# Designing a minibinder against a Flammeovirga HPt domain

A helix-borne phenylalanine offers its ring at the site studied here, amid a mix of oily and polar side chains. The target is an HPt domain-containing protein from Flammeovirga, possibly just one domain of it, and the binder is an 88-residue miniprotein. Every structure and every verdict on binding here comes from computation rather than experiment.

Target sequence: METNYLKTYRTIPLIKQNVWIKIKNFVREEQLGKLLHTFEDDLNELISKAKFSVQTKKKEELDSCLHTLKGIAGTIGASRLQIMAKEAESLDINTINENHFIEKIEKCGIDSLREMTKL

Starting binder sequence: MFEELKNMSREEQIEEIKKYLENGEFFEMAFDVLEQGDDDEELLKEVVSVLEELKKELKESGENFFFYFVVKYAKSPFKEVAKEKGYE

Predicted complex (target, then binder):
Amino acid sequence: METNYLKTYRTIPLIKQNVWIKIKNFVREEQLGKLLHTFEDDLNELISKAKFSVQTKKKEELDSCLHTLKGIAGTIGASRLQIMAKEAESLDINTINENHFIEKIEKCGIDSLREMTKL
Amino acid sequence: MFEELKNMSREEQIEEIKKYLENGEFFEMAFDVLEQGDDDEELLKEVVSVLEELKKELKESGENFFFYFVVKYAKSPFKEVAKEKGYE
């Protein structure tokens, strides 16, 4: 059962602190708020497209979403989300569907956003 | 690596920076360029120019607003260092 994937990812921090500190020192506070807002908007759109790609069994479209998600997650310092997106690229679409992996990615994204607002 | 940016074609420069975005390494790259640009006016000017073109490309594509704003906001620190050093 897929509980082991959740346990494995729980050892990876939601936020990579050294990346986050670099961002906060590179941009102004109001710019950081805009980055978080656009990250959230793009994340939600990518998740919707990923769910549709799973339902329609289009792995190439799913991988495109996962590739972009990996990039935006890594850039903002959402390391757990980044790792989950990367690993999903190596899974076949039936495995992803059967284990509700996109929904797990979605939850990780929500948790990552909440953690970033506390920092 | 970033020292070589000045010797690339504009198309190559844009693709290199896109790789940093896609790999989640953009801000690491940006800090490295700022650190080098303290002594390299040509590097700072070239990076600002490349980022301006990439920003326009990302805006026209309309597919990733987060990357657009990352690139948009990254130009200001480079411009501020250039002013502080008297490069402008």

That phenylalanine is the target's F26. At the outset, the binder's F27, A30, F31 and L34 meet it from helix 2, and A74, P77 and F78 from helix 4. Helix 4 also runs across the target's L35, T38, D42, I72 and T75.

Each candidate is built from the current lead, the best design so far, and compared with it. Substitutions are always in the binder.

## 1. F67→L

What happens when F67, in helix 4, becomes leucine?

The candidate is predicted to bind much more weakly. In the lead, the ring lies against the target's G71 and I72; with leucine, no reliable binding arrangement emerges. Leucine is still hydrophobic, so oiliness alone appears insufficient here, though the contacts leave the cause open.

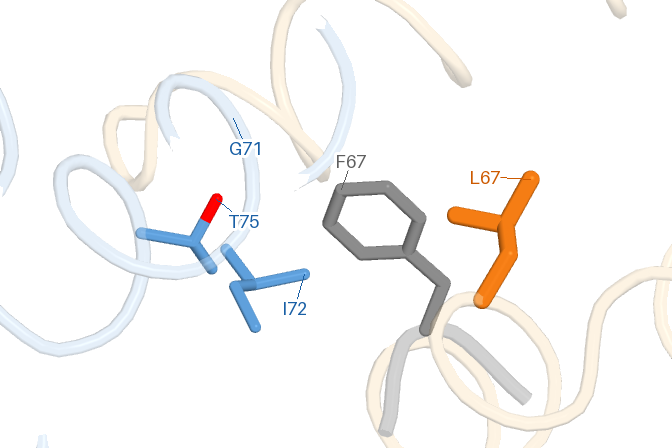
F67→L is laid onto the earlier pose near the target's G71, I72 and T75, with the old side chain gray, the new one orange and target residues blue. Here and below, any dashes link polar atoms that lie close in one sampled model; the text follows the consensus of the predictions, so the two can differ.

## 2. L34→A

How does the binder fare with L34→A in helix 2?

Much weaker binding is predicted, and the complex cannot be modelled with confidence. The binder's L34 rests on the target's F26. Alanine's methyl group probably cannot reach that ring, and it may also leave the binder's own helices less well packed.

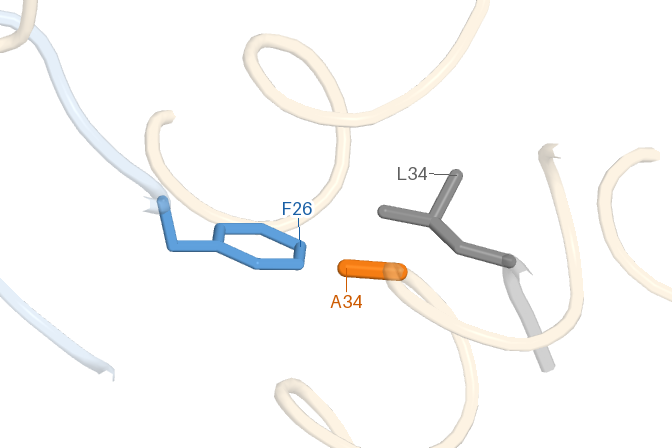
L34→A is overlaid on the earlier pose beside the target's F26.

## 3. E22→R, G24→V and E28→T

What follows from E22→R in helix 1, G24→V in the next loop and E28→T in helix 2?

This candidate is predicted to bind far more weakly, with no dependable placement. The original residues only graze the target: E22 at H67 and G71, G24 at G71, G74 and T75, and E28 at K22. Valine may crowd a spot suited to glycine, but the two charge changes could also contribute.

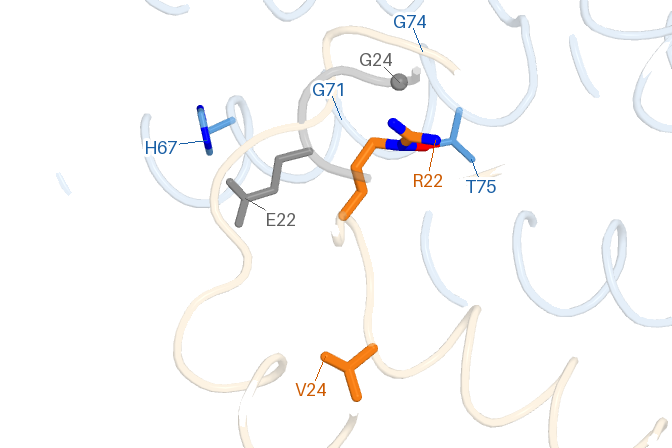
E22→R and G24→V appear with the target's H67, G71, G74 and T75.

## 4. F27→Y, E28→Y and F78→W

What do F27→Y and E28→Y in helix 2 do alongside F78→W in helix 4?

Together they are predicted to make binding much weaker, and the docking becomes uncertain. In the lead, F27 nestles against the target's I23, F26 and T75, F78 also meets F26, and E28 brushes K22. Larger rings may overfill this region, although no single substitution can be blamed.

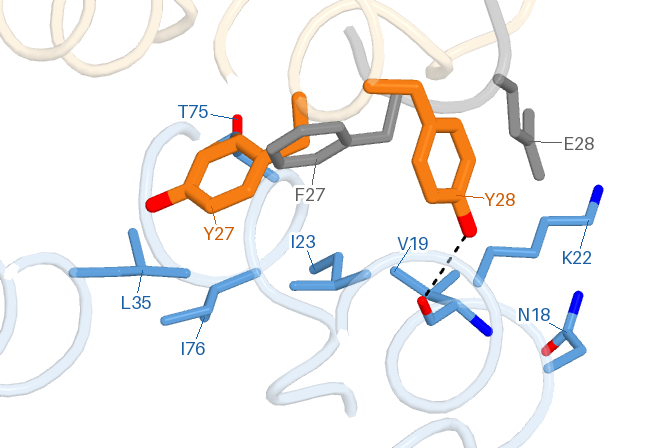
F27→Y and E28→Y are shown with target residues including V19, K22, I23 and T75.

## 5. L34→E, F65→L and F78→E

Where does L34→E in helix 2 leave the design when joined by F65→L and F78→E in helix 4?

It is predicted to bind far more weakly and has no trustworthy pose. The binder's L34 and F78 both cover the target's F26, a poor neighbor for two carboxylates that prefer water. F65 leans on the target's T38 and hydrogen-bonds to D42 through its backbone; leucine's share in the loss is unknown.

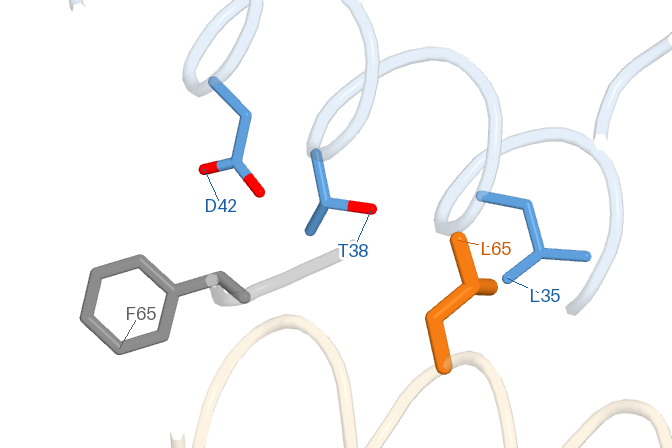
F65→L is laid onto the earlier pose near the target's L35, T38 and D42.

## 6. F27→M, F65→N and F67→S

What comes of F27→M in helix 2 with F65→N and F67→S in helix 4?

The prediction is for much weaker binding. M27 keeps the target's I23 and F26 but loses T75. N65 retains the backbone bond to D42 while giving up T38, which the binder's F66 also loses. S67 only skims the target's I72. Removing three rings at once plausibly thins the packing too much.

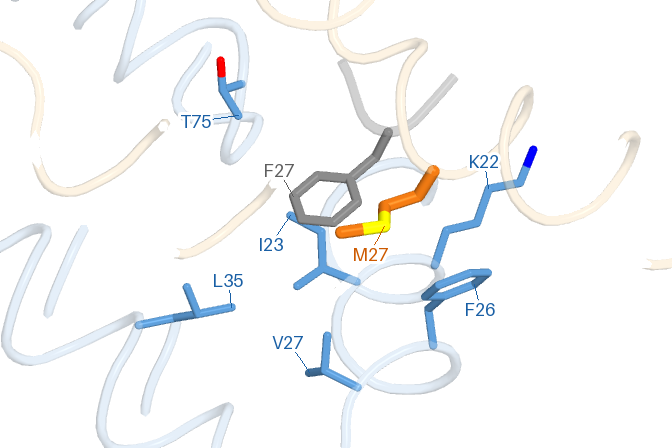
F27→M is shown with the target's I23, F26 and T75 among its neighbors.

## 7. F66→N

What is the effect of F66→N in helix 4?

The candidate is predicted to bind far more weakly, without a credible pose. F66 sits among the target's L35, T38, F39, I72, T75 and I76, with its backbone bonded to D42. Small, polar asparagine is ill suited to this largely hydrophobic pocket, which suggests that the ring is an anchor.

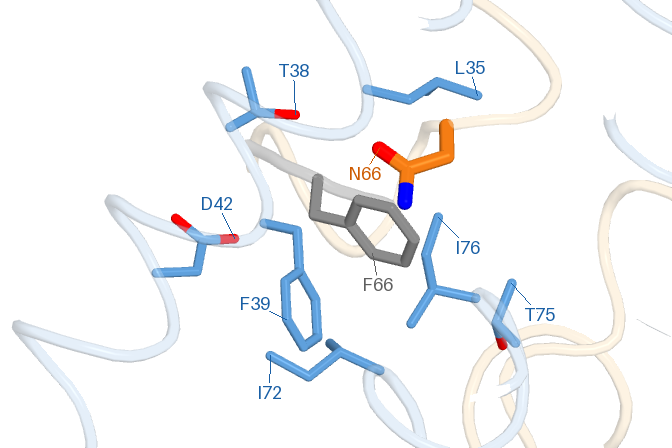
F66→N is overlaid on the earlier pose amid the target's L35, T38, F39, D42, I72, T75 and I76.

## 8. N64→M and F69→Y

How do N64→M, in the loop before helix 4, and F69→Y, within that helix, affect binding?

The pair is predicted to bind much more weakly, and its position on the target is unresolved. N64 lightly touches the target's D42 and T68, while F69 lies on K34 and T38. Asparagine often stabilizes the start of a helix, a role methionine fills poorly, but this candidate cannot separate the two substitutions.

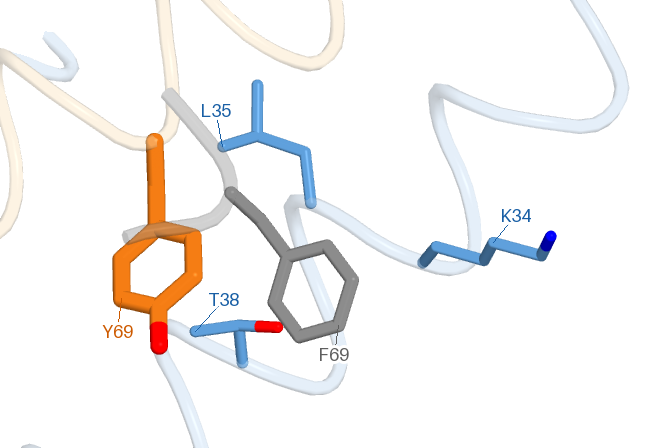
F69→Y appears beside the target's K34, L35 and T38.

## 9. P77→G

What does P77→G do in helix 4?

The candidate is predicted to bind more tightly and becomes the current lead. Proline touches the target's F26, whereas glycine makes no lasting target contact, so the contacts do not explain the gain. Removing proline's rigid ring may let the helix settle more comfortably.

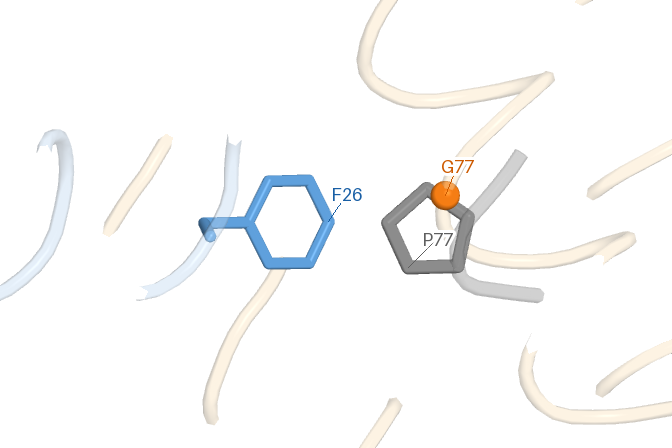
P77→G is shown next to the target's F26.

## 10. Y73→W

How does the new lead respond to Y73→W in helix 4?

Its binding is predicted to become far weaker. Tryptophan meets the same target residues as tyrosine, Q31, K34 and L35, so no lost contact accounts for this. The wider ring may fit awkwardly, or tyrosine's hydroxyl may better suit this partly polar surface.

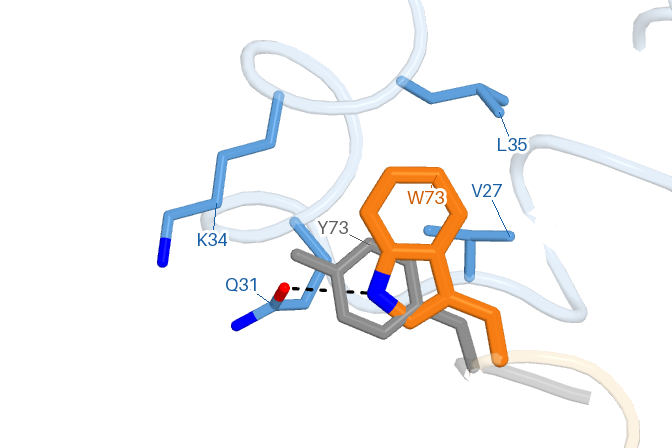
Y73→W appears with the target's V27, Q31, K34 and L35.

## 11. F65→K and E80→D

What results from F65→K and E80→D, both in helix 4?

Tighter binding is predicted, and both substitutions are carried forward. Lysine preserves the packing on the target's T38 and the backbone bond to D42, so a ring is dispensable there. D80 forms a salt bridge with the target's R28, which E80 only grazed, and the binder's F31 gains the target's I23. The charge pair is a plausible contributor, though neither substitution is tested alone.

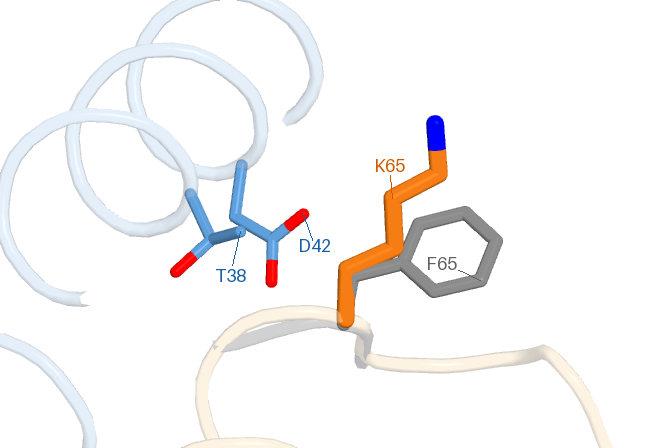
F65→K is shown with the target's T38 and D42.

## 12. E22→M, N64→M and F78→S

What happens with E22→M in helix 1, N64→M in the loop and F78→S in helix 4?

This combination is predicted to bind much more weakly and yields no convincing complex. Serine removes a ring from the target's F26. E22 has only glancing contact with the target's H67 and G71, as N64 does with D42, T68 and I72. N64→M has now appeared in two large losses, which casts suspicion without isolating it.

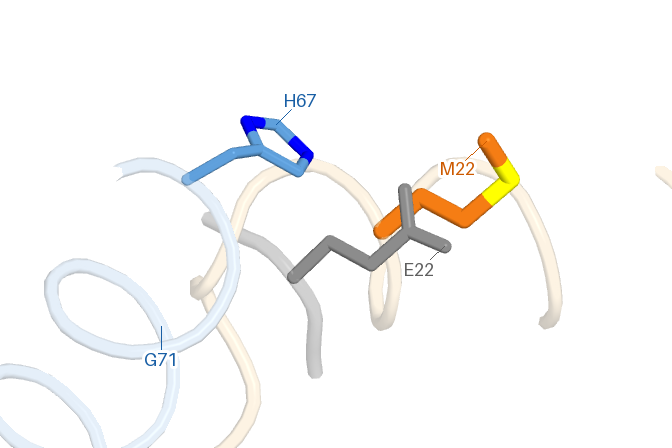
E22→M is laid onto the earlier pose near the target's H67 and G71.

## 13. E22→L and F27→L

How do E22→L in helix 1 and F27→L in helix 2 compare with the current lead?

They are predicted to bind far more weakly. L22 now presses on the target's H67, and L27 keeps I23, F26 and T75. The binder's E28 gains a salt bridge to the target's K22, and A30 meets F26. However, the binder's F31 leaves the target's K22, I23 and F26 for N25. Helix 2 seems to shift, perhaps costing more than the new contacts repay.

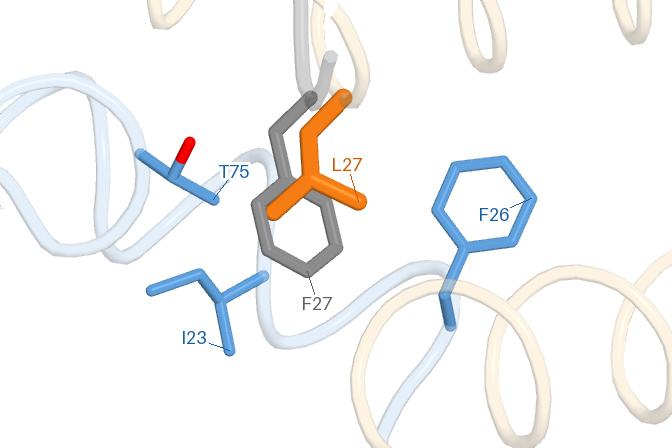
F27→L appears with the target's I23, F26 and T75.

## 14. F27→Y, Y73→D and D80→E

What is the outcome of F27→Y in helix 2 with Y73→D and D80→E in helix 4?

The candidate is predicted to bind more weakly. Y27 keeps the old contacts and adds the target's V27, but D73 gives up the packing on Q31, K34 and L35, and E80 loses the salt bridge to R28. The binder's F31 and V70 also release the target's I23 and L35, respectively. These losses apparently outweigh the gains, including a salt bridge from K65 to the target's D41.

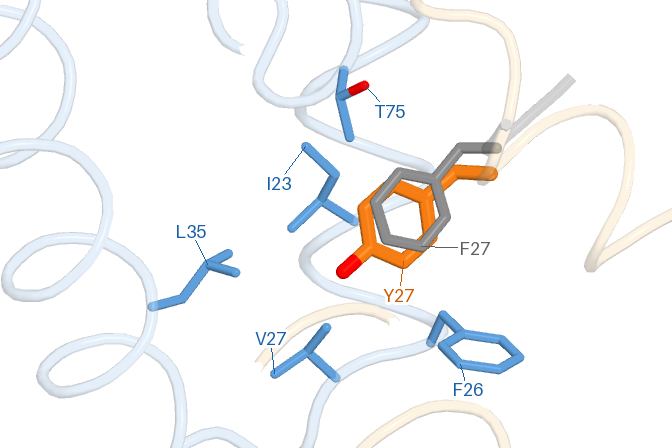
F27→Y is shown among the target's I23, F26, V27, L35 and T75.

## 15. F27→K, L34→F and F69→E

What do F27→K and L34→F in helix 2 bring, together with F69→E in helix 4?

Predicted binding is much weaker. K27 abandons the target's I23, F26 and T75 and merely brushes V19, as might be expected of a charge in an oily site. F34 holds no stable contact, although E69 still lies on the target's K34 and T38. The binder's F31, K65 and V70 each lose packing too, suggesting a broad disturbance.

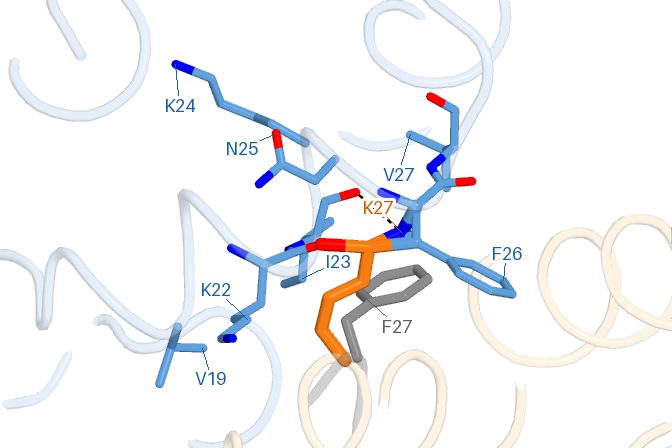
F27→K is shown with the old binder laid onto the new pose, near the target's V19, I23 and F26.

## 16. G24→N

How does G24→N, in the loop between helices 1 and 2, turn out?

It is predicted to bind far more weakly. Asparagine rests on the target's G74, which glycine only skims. The binder's E28 gains a salt bridge to the target's K22 and A30 reaches F26, while F31 loses I23. A side chain here may displace the loop or strain its turn, which would also fit the loss in candidate 3.

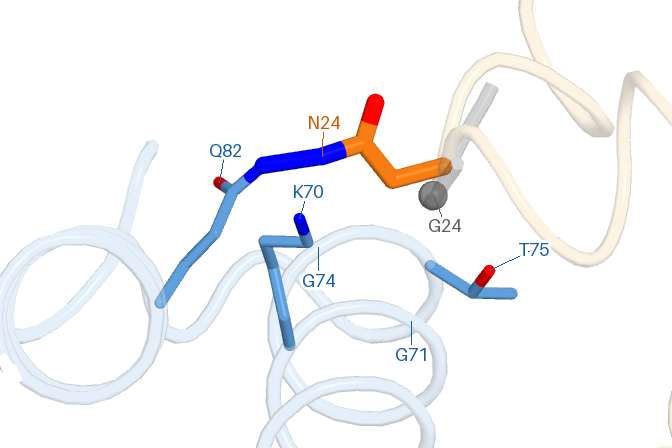
G24→N appears with target residues including G71, G74 and T75.

## 17. F69→Y and V70→A

What do F69→Y and V70→A do in helix 4?

The candidate is predicted to bind about as tightly as the current lead, which stays in place. Y69 keeps the target's K34 and T38, while A70 retreats from L35 and T75. In possible compensation, the backbones of the binder's N23 and G24 bond to the target's Q82 and T75, respectively, and the binder's own F26 meets T75. Tyrosine is tolerated in this setting, adding to the suspicion of N64→M in candidate 8.

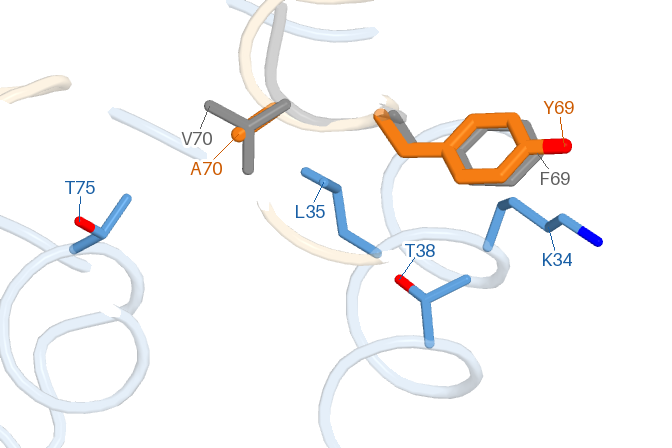
F69→Y and V70→A are shown with the target's K34, L35, T38 and T75.

## 18. F67→N, F69→I and S76→D

How does helix 4 fare with F67→N, F69→I and S76→D?

This candidate is predicted to bind more tightly and takes the lead. Where serine barely reached, D76 lies against the target's R28, forms a salt bridge with it and hydrogen-bonds to Q31. I69 trades the target's K34 for L35 and keeps T38. Y73 gains the target's V27, while K65 loses T38 and V70 loses L35.

N67 only grazes the target's I72, so that ring is dispensable in this setting, despite candidate 1. The new polar contacts may offset its removal, but the credit belongs to the trio.

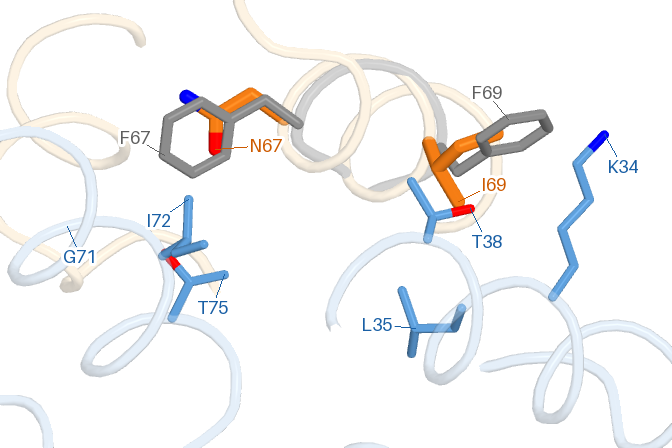
F69→I and F67→N appear with the target's K34, L35, T38, G71, I72 and T75.

## What this target wants

The best design is candidate 18, carrying F65→K, F67→N, F69→I, S76→D, P77→G and E80→D. It is predicted to bind far more tightly than the starting binder, with a confidently modelled interface.

Final binder sequence: MFEELKNMSREEQIEEIKKYLENGEFFEMAFDVLEQGDDDEELLKEVVSVLEELKKELKESGENKFNYIVVKYAKDGFKDVAKEKGYE

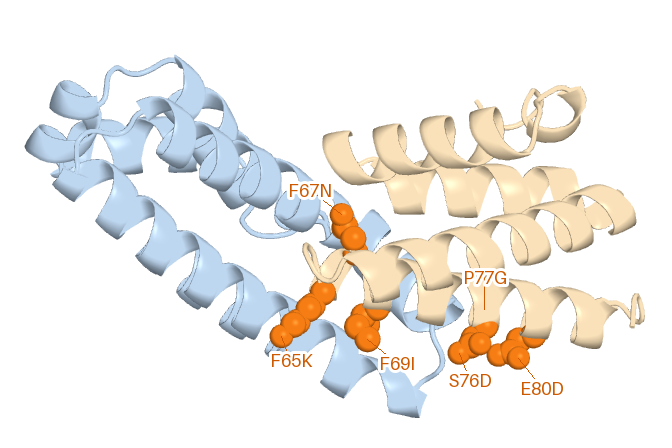
The final complex shows the target in pale blue and the binder in pale orange, with side chains that differ from the start as orange spheres.

The predictions favor a hydrophobic center. The binder's F66 fills the pocket around the target's L35, F39, I72 and I76, with I69 and V70 packing nearby and tyrosine preferred at 73. The binder's F27, F31, L34 and F78 enclose the target's F26. Single substitutions support keeping L34, F66 and Y73; the case for F27 and F78 rests on combined changes, and F31 is untested.

At the edge, the predictions favor aspartates at binder positions 76 and 80, facing the target's R28, although each arrives with other substitutions. The backbones of the binder's K65 and F66 bond to the target's D42, and E22 hydrogen-bonds to H67. Binder positions 65, 67 and 69 can do without rings in suitable combinations, and glycine is preferred at 24 and 77.

The predictions argue against small or charged replacements around the target's F26, a polar residue at binder position 66, tryptophan at 73, leucine at 67 and, less certainly, methionine at 64.